# Refining a nanobody against a tetratricopeptide repeat protein

The surface this nanobody covers is mostly helical, with hydrophobic patches, basic side chains and a short acidic stretch. It belongs to a tetratricopeptide repeat protein from Nitrospirota.

Target sequence: MPNPRIEPLKKVLAIDPNDDVAWFGLGKAYMDDGNFEEAAKSLRQCVTVKPTYSAAYFALAQSLQKLNRLDECRTVCATGIDVSTKNGDAMVTKNLETLKLALGS

Starting nanobody: QVQLQESGGGLVQAGGSLRLSCAASGTINDNYEMGWYRQAPGKERELVAGIFSRGYIFYADSVKSRFTISRDNAKNTVYLQMNSLKPEDTAVYYCAADSMETVPNPYWGQGTQVTVSS

Predicted structure:
């Protein structure tokens, strides 16, 4: 069942490709559909337009983990921990640290 | 945590109007994207109207110019004004709030039935 937010969000982004919130929403919608490849692409756009978007690093790391792209996942976790710590987003920091530990090595 | 409660549904003749309300138990502010969805029997749930980031408002083509979504942050409420109703608008209407700050899925209301008789 396609997530009903995908097509509307694509229309928003066609109007304003610098809308970080819309990229985040599109990534979440793709994750909901189990389309982690498109989720990762969308979430990477989110952090490209807004490098301080704490929640997007966690969502991106989750998507990369699902794709078994573990080296990228570890890099995103490290960056996300730094960003979310500086932002005071303690929940995001904890979630990224938990994910990083689950990856091992 | 946000809890959403829809009201304002009912039976109306074609050409009539209804106003749906979505009351939230938490503060709804610019950190939430709000939307009205509908689901008719045997069909998938569709977004009919949404308030997105930076004030962009989306309407499905099937309801454009007939439906108006609005938000009153002071009343913690989102509205859907439905004019020129058609039998094909018959559905359960759901309100949803999606956080711009967390990954978990949107908060959903319980739904309110809208029935448009010919």
């Amino acid at each position: 069942m396609p997530n009903p937010r995908i097509e509307p969000l694509k229309k928003v982004l066609a109007i304003d490709p610098n809308d970080d919130v819309a990229w985040f929403g599109l990534g979440k919608a793709y994750m909901d559909d189990g389309n982690f490849e498109e989720a990762a692409k969308s979430l990477r756009q989110c952090v490209t337009v807004k490098p301080t978007y704490s929640a997007a690093y966690f969502a991106l790391a989750q998507s990369l983990q699902k794709l078994n792209r573990l080296d990228e996942c570890r890099t995103v976790c490290a960056t996300g921990i730094d960003v979310s710590t500086k932002n005071g987003d303690a929940m995001v920091t904890k979630n990224l640290e938990t994910l990083k530990l689950a990856l091992g090595s | 945590q946000v809890q959403l409660q829809e009201s304002g549904g009912g039976l109306v003749q074609a050409g009539g109007s209804l106003r749906l309300s979505c009351a939230a138990s938490g503060t709804i502010n610019d950190n939430y994207e709000m939307g009205w969805y509908r689901q008719a029997p045997g069909k998938e749930r569709e977004l009919v109207a949404g308030i997105f980031s930076r004030g962009y408002i989306f309407y499905a083509d099937s309801v454009k110019s007939r439906f108006t979504i609005s938000r009153d942050n002071a009343k913690n409420t989102v509205y859907l004004q439905m004019n020129s109703l058609k039998p094909e608008d018959t559905a359960v209407y759901y309100c949803a709030a999606d956080s711009m700050e967390t990954v978990p899925n949107p908060y959903w209301g319980q739904g309110t039935q809208v029935t448009v008789s010919s």

All structures and outcomes here are computed, and none is measured in a laboratory. Residues are numbered sequentially along each chain, without an antibody scheme.

In the starting model, binder E33 in CDR1, the first binding loop, pairs with target R5. CDR2 lays aromatic rings against target P8, L9, V12 and I15 and reaches the target acids D16, D19 and D20. CDR3 meets target R5, V21, K28, Y53 and A59.

Each design makes one or two swaps in the parent sequence, meaning the best binder so far, and is compared with it.

## R54N

Does R54N reduce the binder's predicted affinity for the target?

Result: Yes, it reduces predicted affinity sharply. Binder R54, in CDR2, forms salt bridges with target D16 and D20 and rests against D19. Short, neutral asparagine probably serves this acidic patch poorly, though the variant has no reliable pose to inspect.

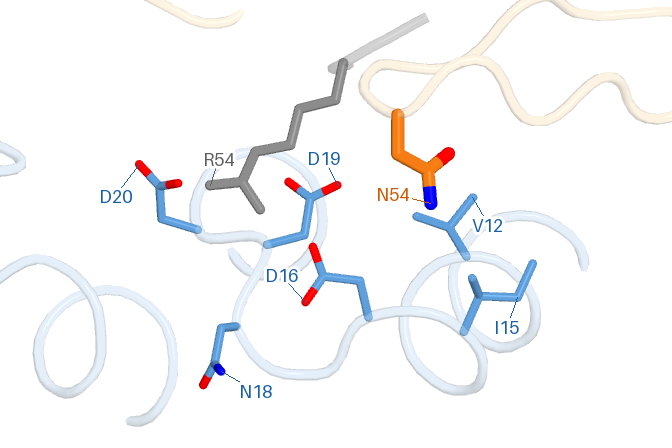
R54N near target D16, D19 and D20, with the old side chain gray, the new one orange and target residues blue. Throughout, dashed lines are the polar contacts of just the one model drawn; only those that persist from model to model count as bonds in the text.

## S53N and Y56N

Consider S53N with Y56N. Does the pair raise, lower, or preserve predicted binding?

Result: It lowers predicted binding greatly. In the parent sequence, binder S53 hydrogen-bonds to target D19, and binder Y56 covers target V12 and I15. Crowding at 53 or lost hydrophobic cover at 56 could be responsible, but the new complex is too uncertain to tell.

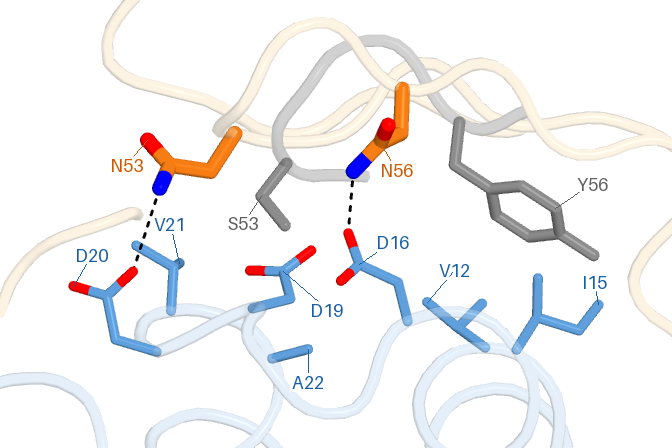
S53N and Y56N with target V12, I15, D19 and V21.

## F52W

Is the F52W variant predicted to strengthen or weaken binding?

Result: It is predicted to weaken it. Binder F52 sits against target L9 and V12, whereas tryptophan meets P8 and L9. Binder V103 gains contact with target M31 and F58, but binder Y56 loses target I15. The larger ring may unsettle CDR2's fit along the helix.

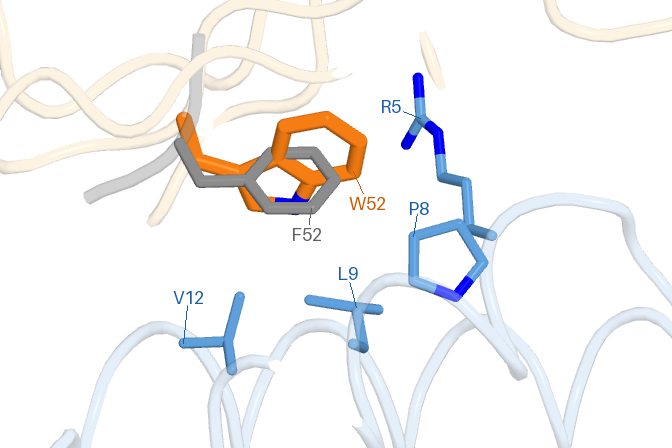
F52W beside target P8, L9 and V12.

## E33N and F52Y

Does E33N with F52Y compromise predicted recognition of the target?

Result: Yes, predicted recognition is badly compromised. One swap removes the charge that pairs with target R5, and the other adds a hydroxyl to a ring facing hydrophobic target L9 and V12. Either could hurt, and no trustworthy pose emerges to distinguish them.

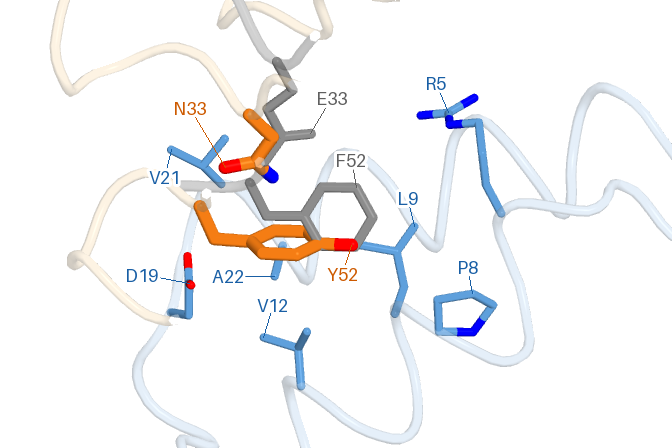
E33N and F52Y with target R5, L9 and V12.

## R54K and Y56F

True or false: R54K with Y56F would outperform the parent sequence in predicted binding.

Result: False, the two are predicted to roughly tie. Lysine keeps the salt bridge to target D20, though not D16, and phenylalanine still covers target V12 and I15. A positive charge and an aromatic ring appear sufficient here. The starting sequence remains the parent.

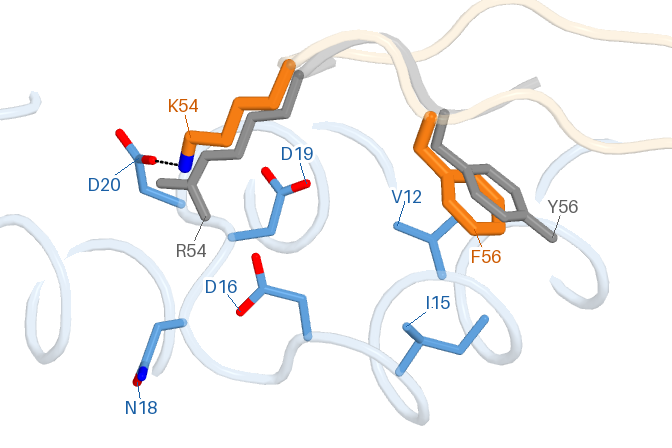
R54K and Y56F with target V12, I15, D19 and D20.

## S53G

Does S53G reduce the binder's predicted affinity?

Result: No, it raises predicted affinity, and S53G is carried forward. Glycine gives up serine's hydrogen bond to target D19 and only grazes target V21. Binder R54 loses its salt bridge to target D16 but gains a backbone hydrogen bond with D19. Binder E33 and F52 settle against target R5, with F52 leaving target V12. Removing the side chain may let the loop seat more closely.

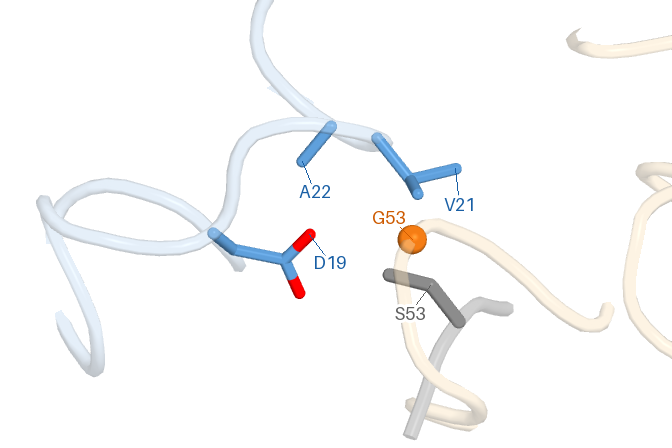
S53G beside target D19, V21 and A22.

## P104D

Consider P104D. Does it raise, lower, or preserve modelled binding?

Result: It raises modelled binding, so P104D joins S53G in the parent sequence. Proline at this CDR3 position hardly reaches target K28, while aspartate makes a backbone hydrogen bond with it. Binder M100 loses contact with target F24. A freer backbone, a negative charge near the lysine, or both may explain the gain.

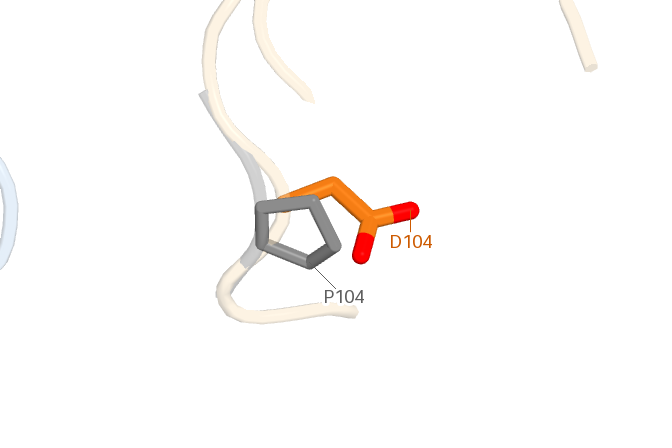
P104D, with no target residue near enough to be drawn.

## R54I

Is the R54I variant predicted to strengthen or weaken binding?

Result: It is predicted to weaken it. Isoleucine retains the backbone hydrogen bond to target D19 and the packing against D19 and V21. The salt bridge to target D20 disappears, however, and binder Y56 slips off target I15. Pairing with D20 seems to outweigh any repulsion between arginine and nearby target K50.

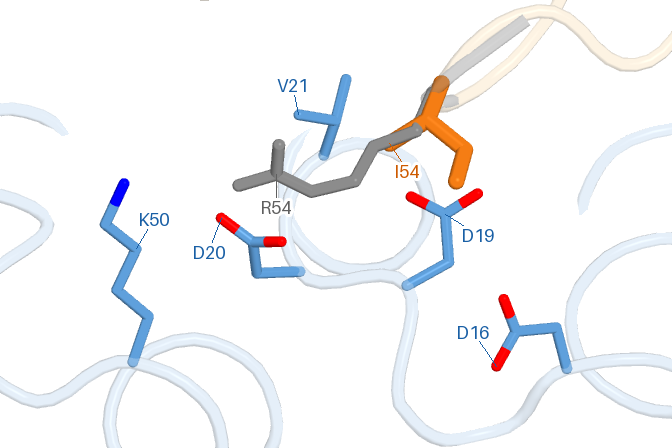
R54I among target D19, D20, V21 and K50.

## G53E and S99A

Does G53E with S99A compromise predicted recognition?

Result: Yes, predicted recognition suffers severely. The binder cannot be placed with confidence, so any explanation is tentative. Glutamate would bring bulk and negative charge close to target D19. Binder S99 makes a backbone hydrogen bond with target K28, which alanine might keep, but neither swap is tested alone.

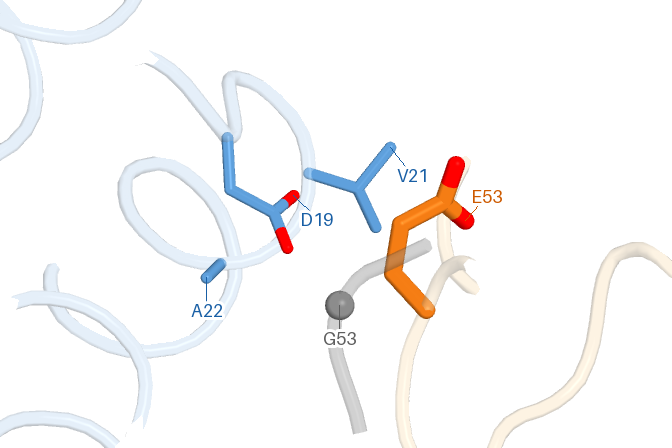
G53E beside target D19, V21 and A22.

## D104E

True or false: D104E would outperform the parent sequence in computed binding.

Result: False, computed binding is about level, and D104 stays. Glutamate keeps the backbone hydrogen bond with target K28, suggesting that either acid fits. Elsewhere, binder Y56 trades contact with target I15 for a hydrogen bond to target D16.

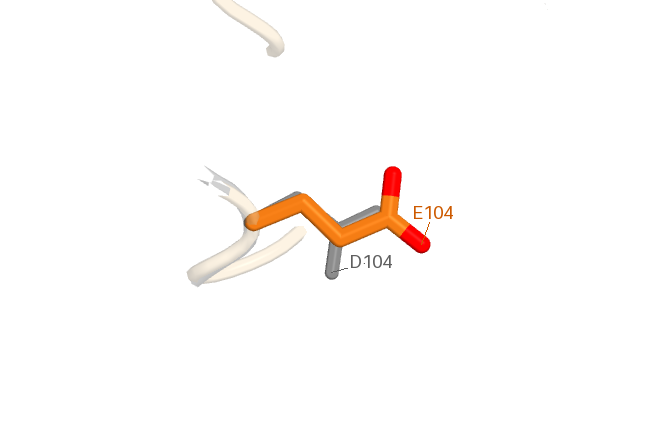
D104E, with no target residue close enough to appear.

## G53T and M100L

Does G53T with M100L reduce predicted affinity?

Result: Yes, predicted affinity falls steeply. Leucine preserves methionine's contacts with target V21 and Y53. Threonine, like the original serine, hydrogen-bonds to target D19, while binder R54 loses its hold on that residue. Binder F52 shifts from target R5 back to V12. This partial reversal of the glycine arrangement casts suspicion on position 53, although M100L may contribute.

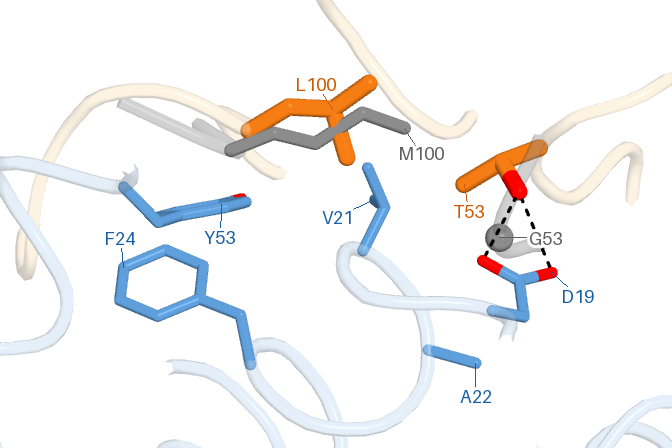
G53T and M100L with target D19, V21, F24 and Y53.

## T102L

Consider T102L. Does it raise, lower, or preserve predicted binding?

Result: It roughly preserves predicted binding and is not kept. The backbone hydrogen bond from this CDR3 position to target K28 survives, which may explain the tolerance. Binder D104 exchanges its own backbone bond with K28 for a salt bridge, taking over that role from binder D98.

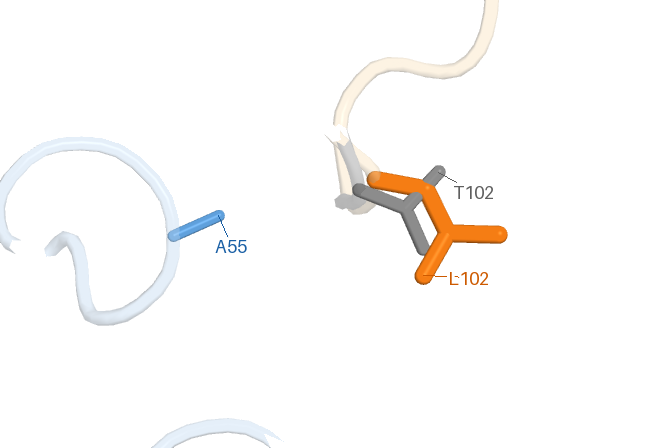
T102L near target A55.

## R54H and T102V

Is the variant with R54H and T102V predicted to strengthen or weaken binding?

Result: It is predicted to weaken it. Histidine, usually neutral, offers target D20 a hydrogen bond in place of a salt bridge. Valine keeps the backbone bond to target K28, but binder D104 loses its own, and binder V103 leaves target F58. Lost charge at 54 fits the earlier designs, though the CDR3 changes could also matter.

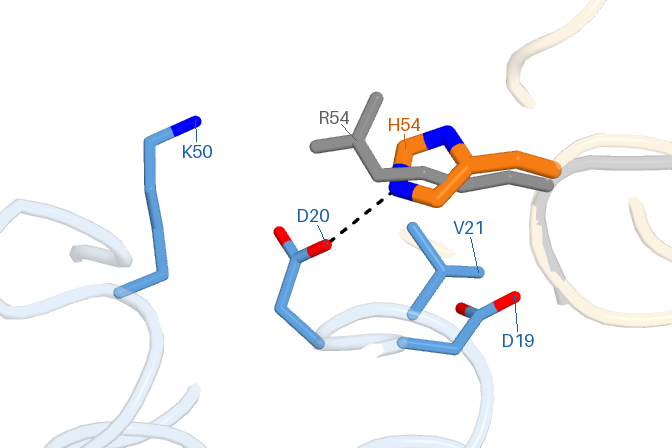
R54H among target D19, D20, V21 and K50.

## F58Y

Does the binder swap F58Y compromise predicted recognition?

Result: No, predicted recognition is essentially unaffected. Either ring at this CDR2 position lies against target P8, and the hydroxyl appears to add nothing. The parent sequence keeps phenylalanine.

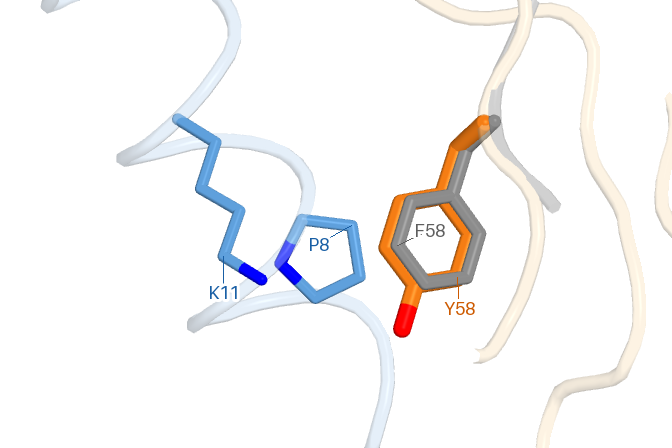
Binder F58Y beside target P8 and K11.

## V103Y

True or false: V103Y would outperform the parent sequence in predicted binding.

Result: False, it is expected to underperform. Binder V103, in CDR3, nestles against target F58 and A59, whereas tyrosine lies against target K28 and M31. The ring is probably too large for the hydrophobic spot that valine occupies.

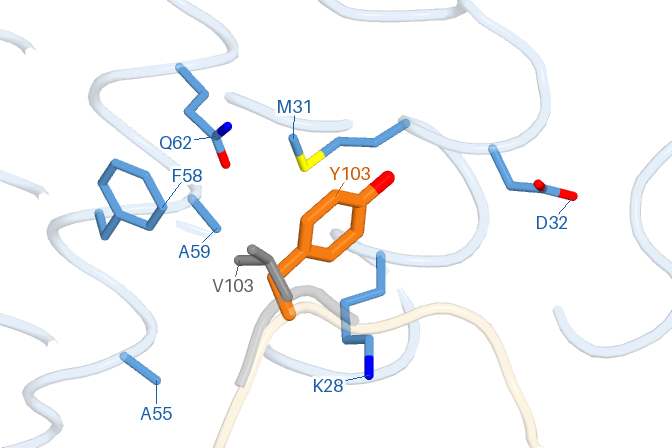
V103Y with target K28, M31, F58 and A59.

## E101L

Does E101L reduce the binder's predicted affinity?

Result: No, it leaves predicted affinity about as it is, and E101 stays. Glutamate and leucine both merely skim target F24 and A55, so a more hydrophobic side chain at this CDR3 position seems to find little to grip.

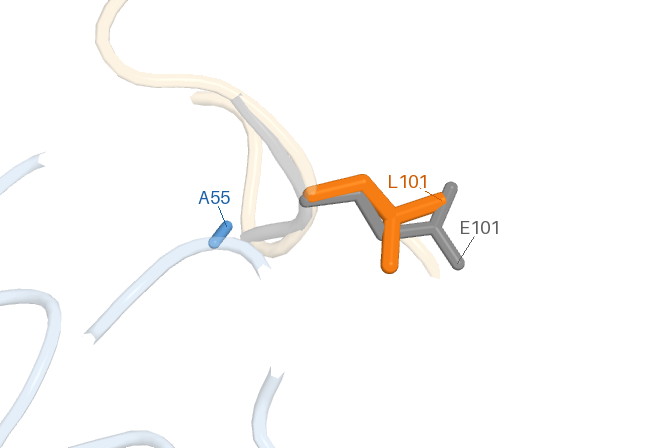
E101L near target A55.

## T102S and N105D

Consider T102S with N105D. Does the pair raise, lower, or preserve predicted binding?

Result: It raises predicted binding, and both swaps enter the parent sequence. Serine keeps threonine's backbone hydrogen bond to target K28, and binder position 105 has no lasting target contact before or after. The contacts therefore do not explain the gain, and neither swap can be credited alone.

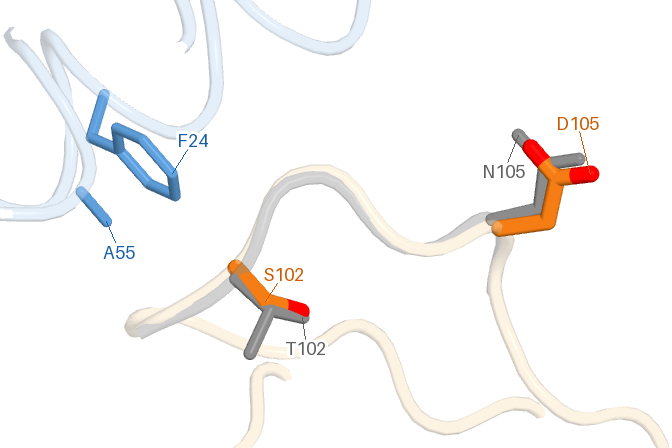
T102S and N105D with target F24 and A55.

## G53F

Is the G53F variant predicted to strengthen or weaken binding?

Result: It is predicted to weaken it. Phenylalanine presses against target V21, which glycine only brushes. However, binder R54 loses its backbone bond with target D19, and binder E33 and F52 lose their packing against target R5. The ring may prop the loop away from the surface.

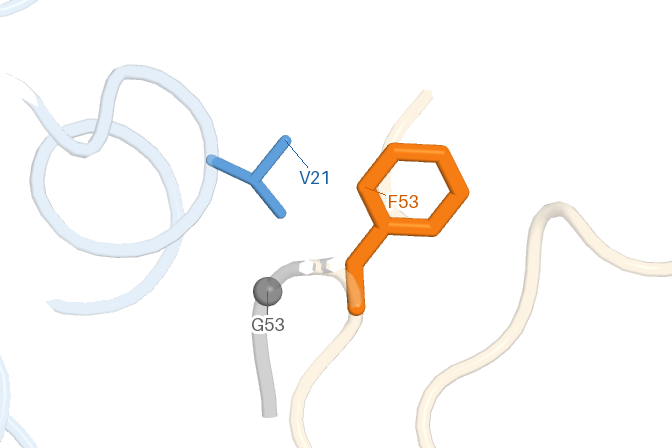
G53F beside target V21, with the old binder laid onto the new pose.

## E33D and R54N

Does E33D with R54N compromise predicted recognition?

Result: Yes, predicted recognition is compromised. The shorter aspartate keeps the salt bridge to target R5, but neither it nor binder F52 now packs against that arginine. Asparagine hydrogen-bonds to target D19 and D20 but cannot form the salt bridge. Lost reach, lost charge or both could account for the drop.

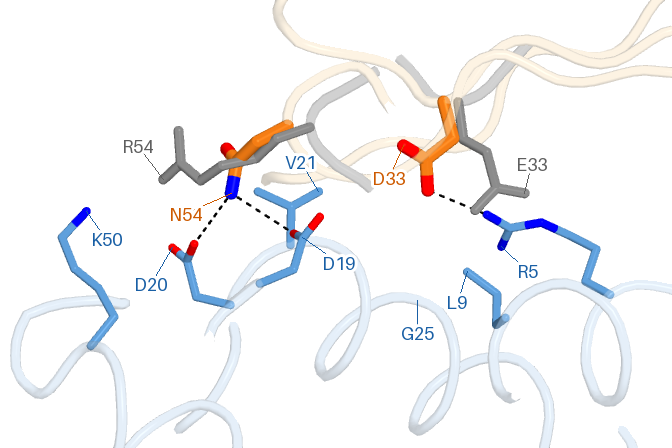
E33D and R54N with target R5, D19 and D20.

## The design with S53G, T102S, P104D and N105D

The best design overall carries these four swaps. It is predicted to bind far better than the starting nanobody, and its interface is modelled with confidence.

Final sequence: QVQLQESGGGLVQAGGSLRLSCAASGTINDNYEMGWYRQAPGKERELVAGIFGRGYIFYADSVKSRFTISRDNAKNTVYLQMNSLKPEDTAVYYCAADSMESVDDPYWGQGTQVTVSS

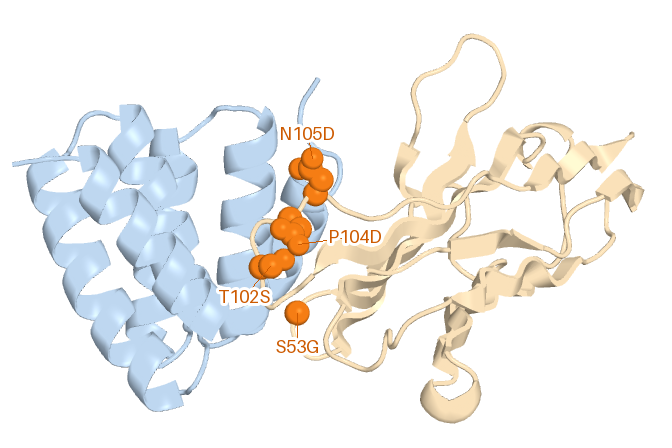
The final complex, with the target pale blue, the binder pale orange and side chains that differ from the start as orange spheres.

## What this target wants from a binder

At the target's acidic stretch, the predictions favor a positive charge at binder position 54, paired with target D20, and glycine beside it at 53. Glycine makes little contact itself but appears to improve the fit of its neighbors.

Along the target's first helix, they favor binder E33 against target R5, with aromatic rings at binder positions 52, 56 and 58 covering target P8, L9, V12 and I15. Phenylalanine does best at 52, while phenylalanine or tyrosine serves at 56 and 58.

In CDR3, the favored design surrounds target K28 with a salt bridge from binder D98 and backbone hydrogen bonds involving binder positions 99, 102 and 104. Either acid suits 104, and S102 with D105 helps as a pair. Binder M100 rests on target V21, compact V103 fits against target F58 and A59, and binder position 101 tolerates leucine.

The predictions argue against losing the positive charge at binder position 54, adding a side chain at 53, enlarging 52 or placing a bulky ring at 103. Asparagine at 33 or 56 is also suspect, although each appears only alongside another swap.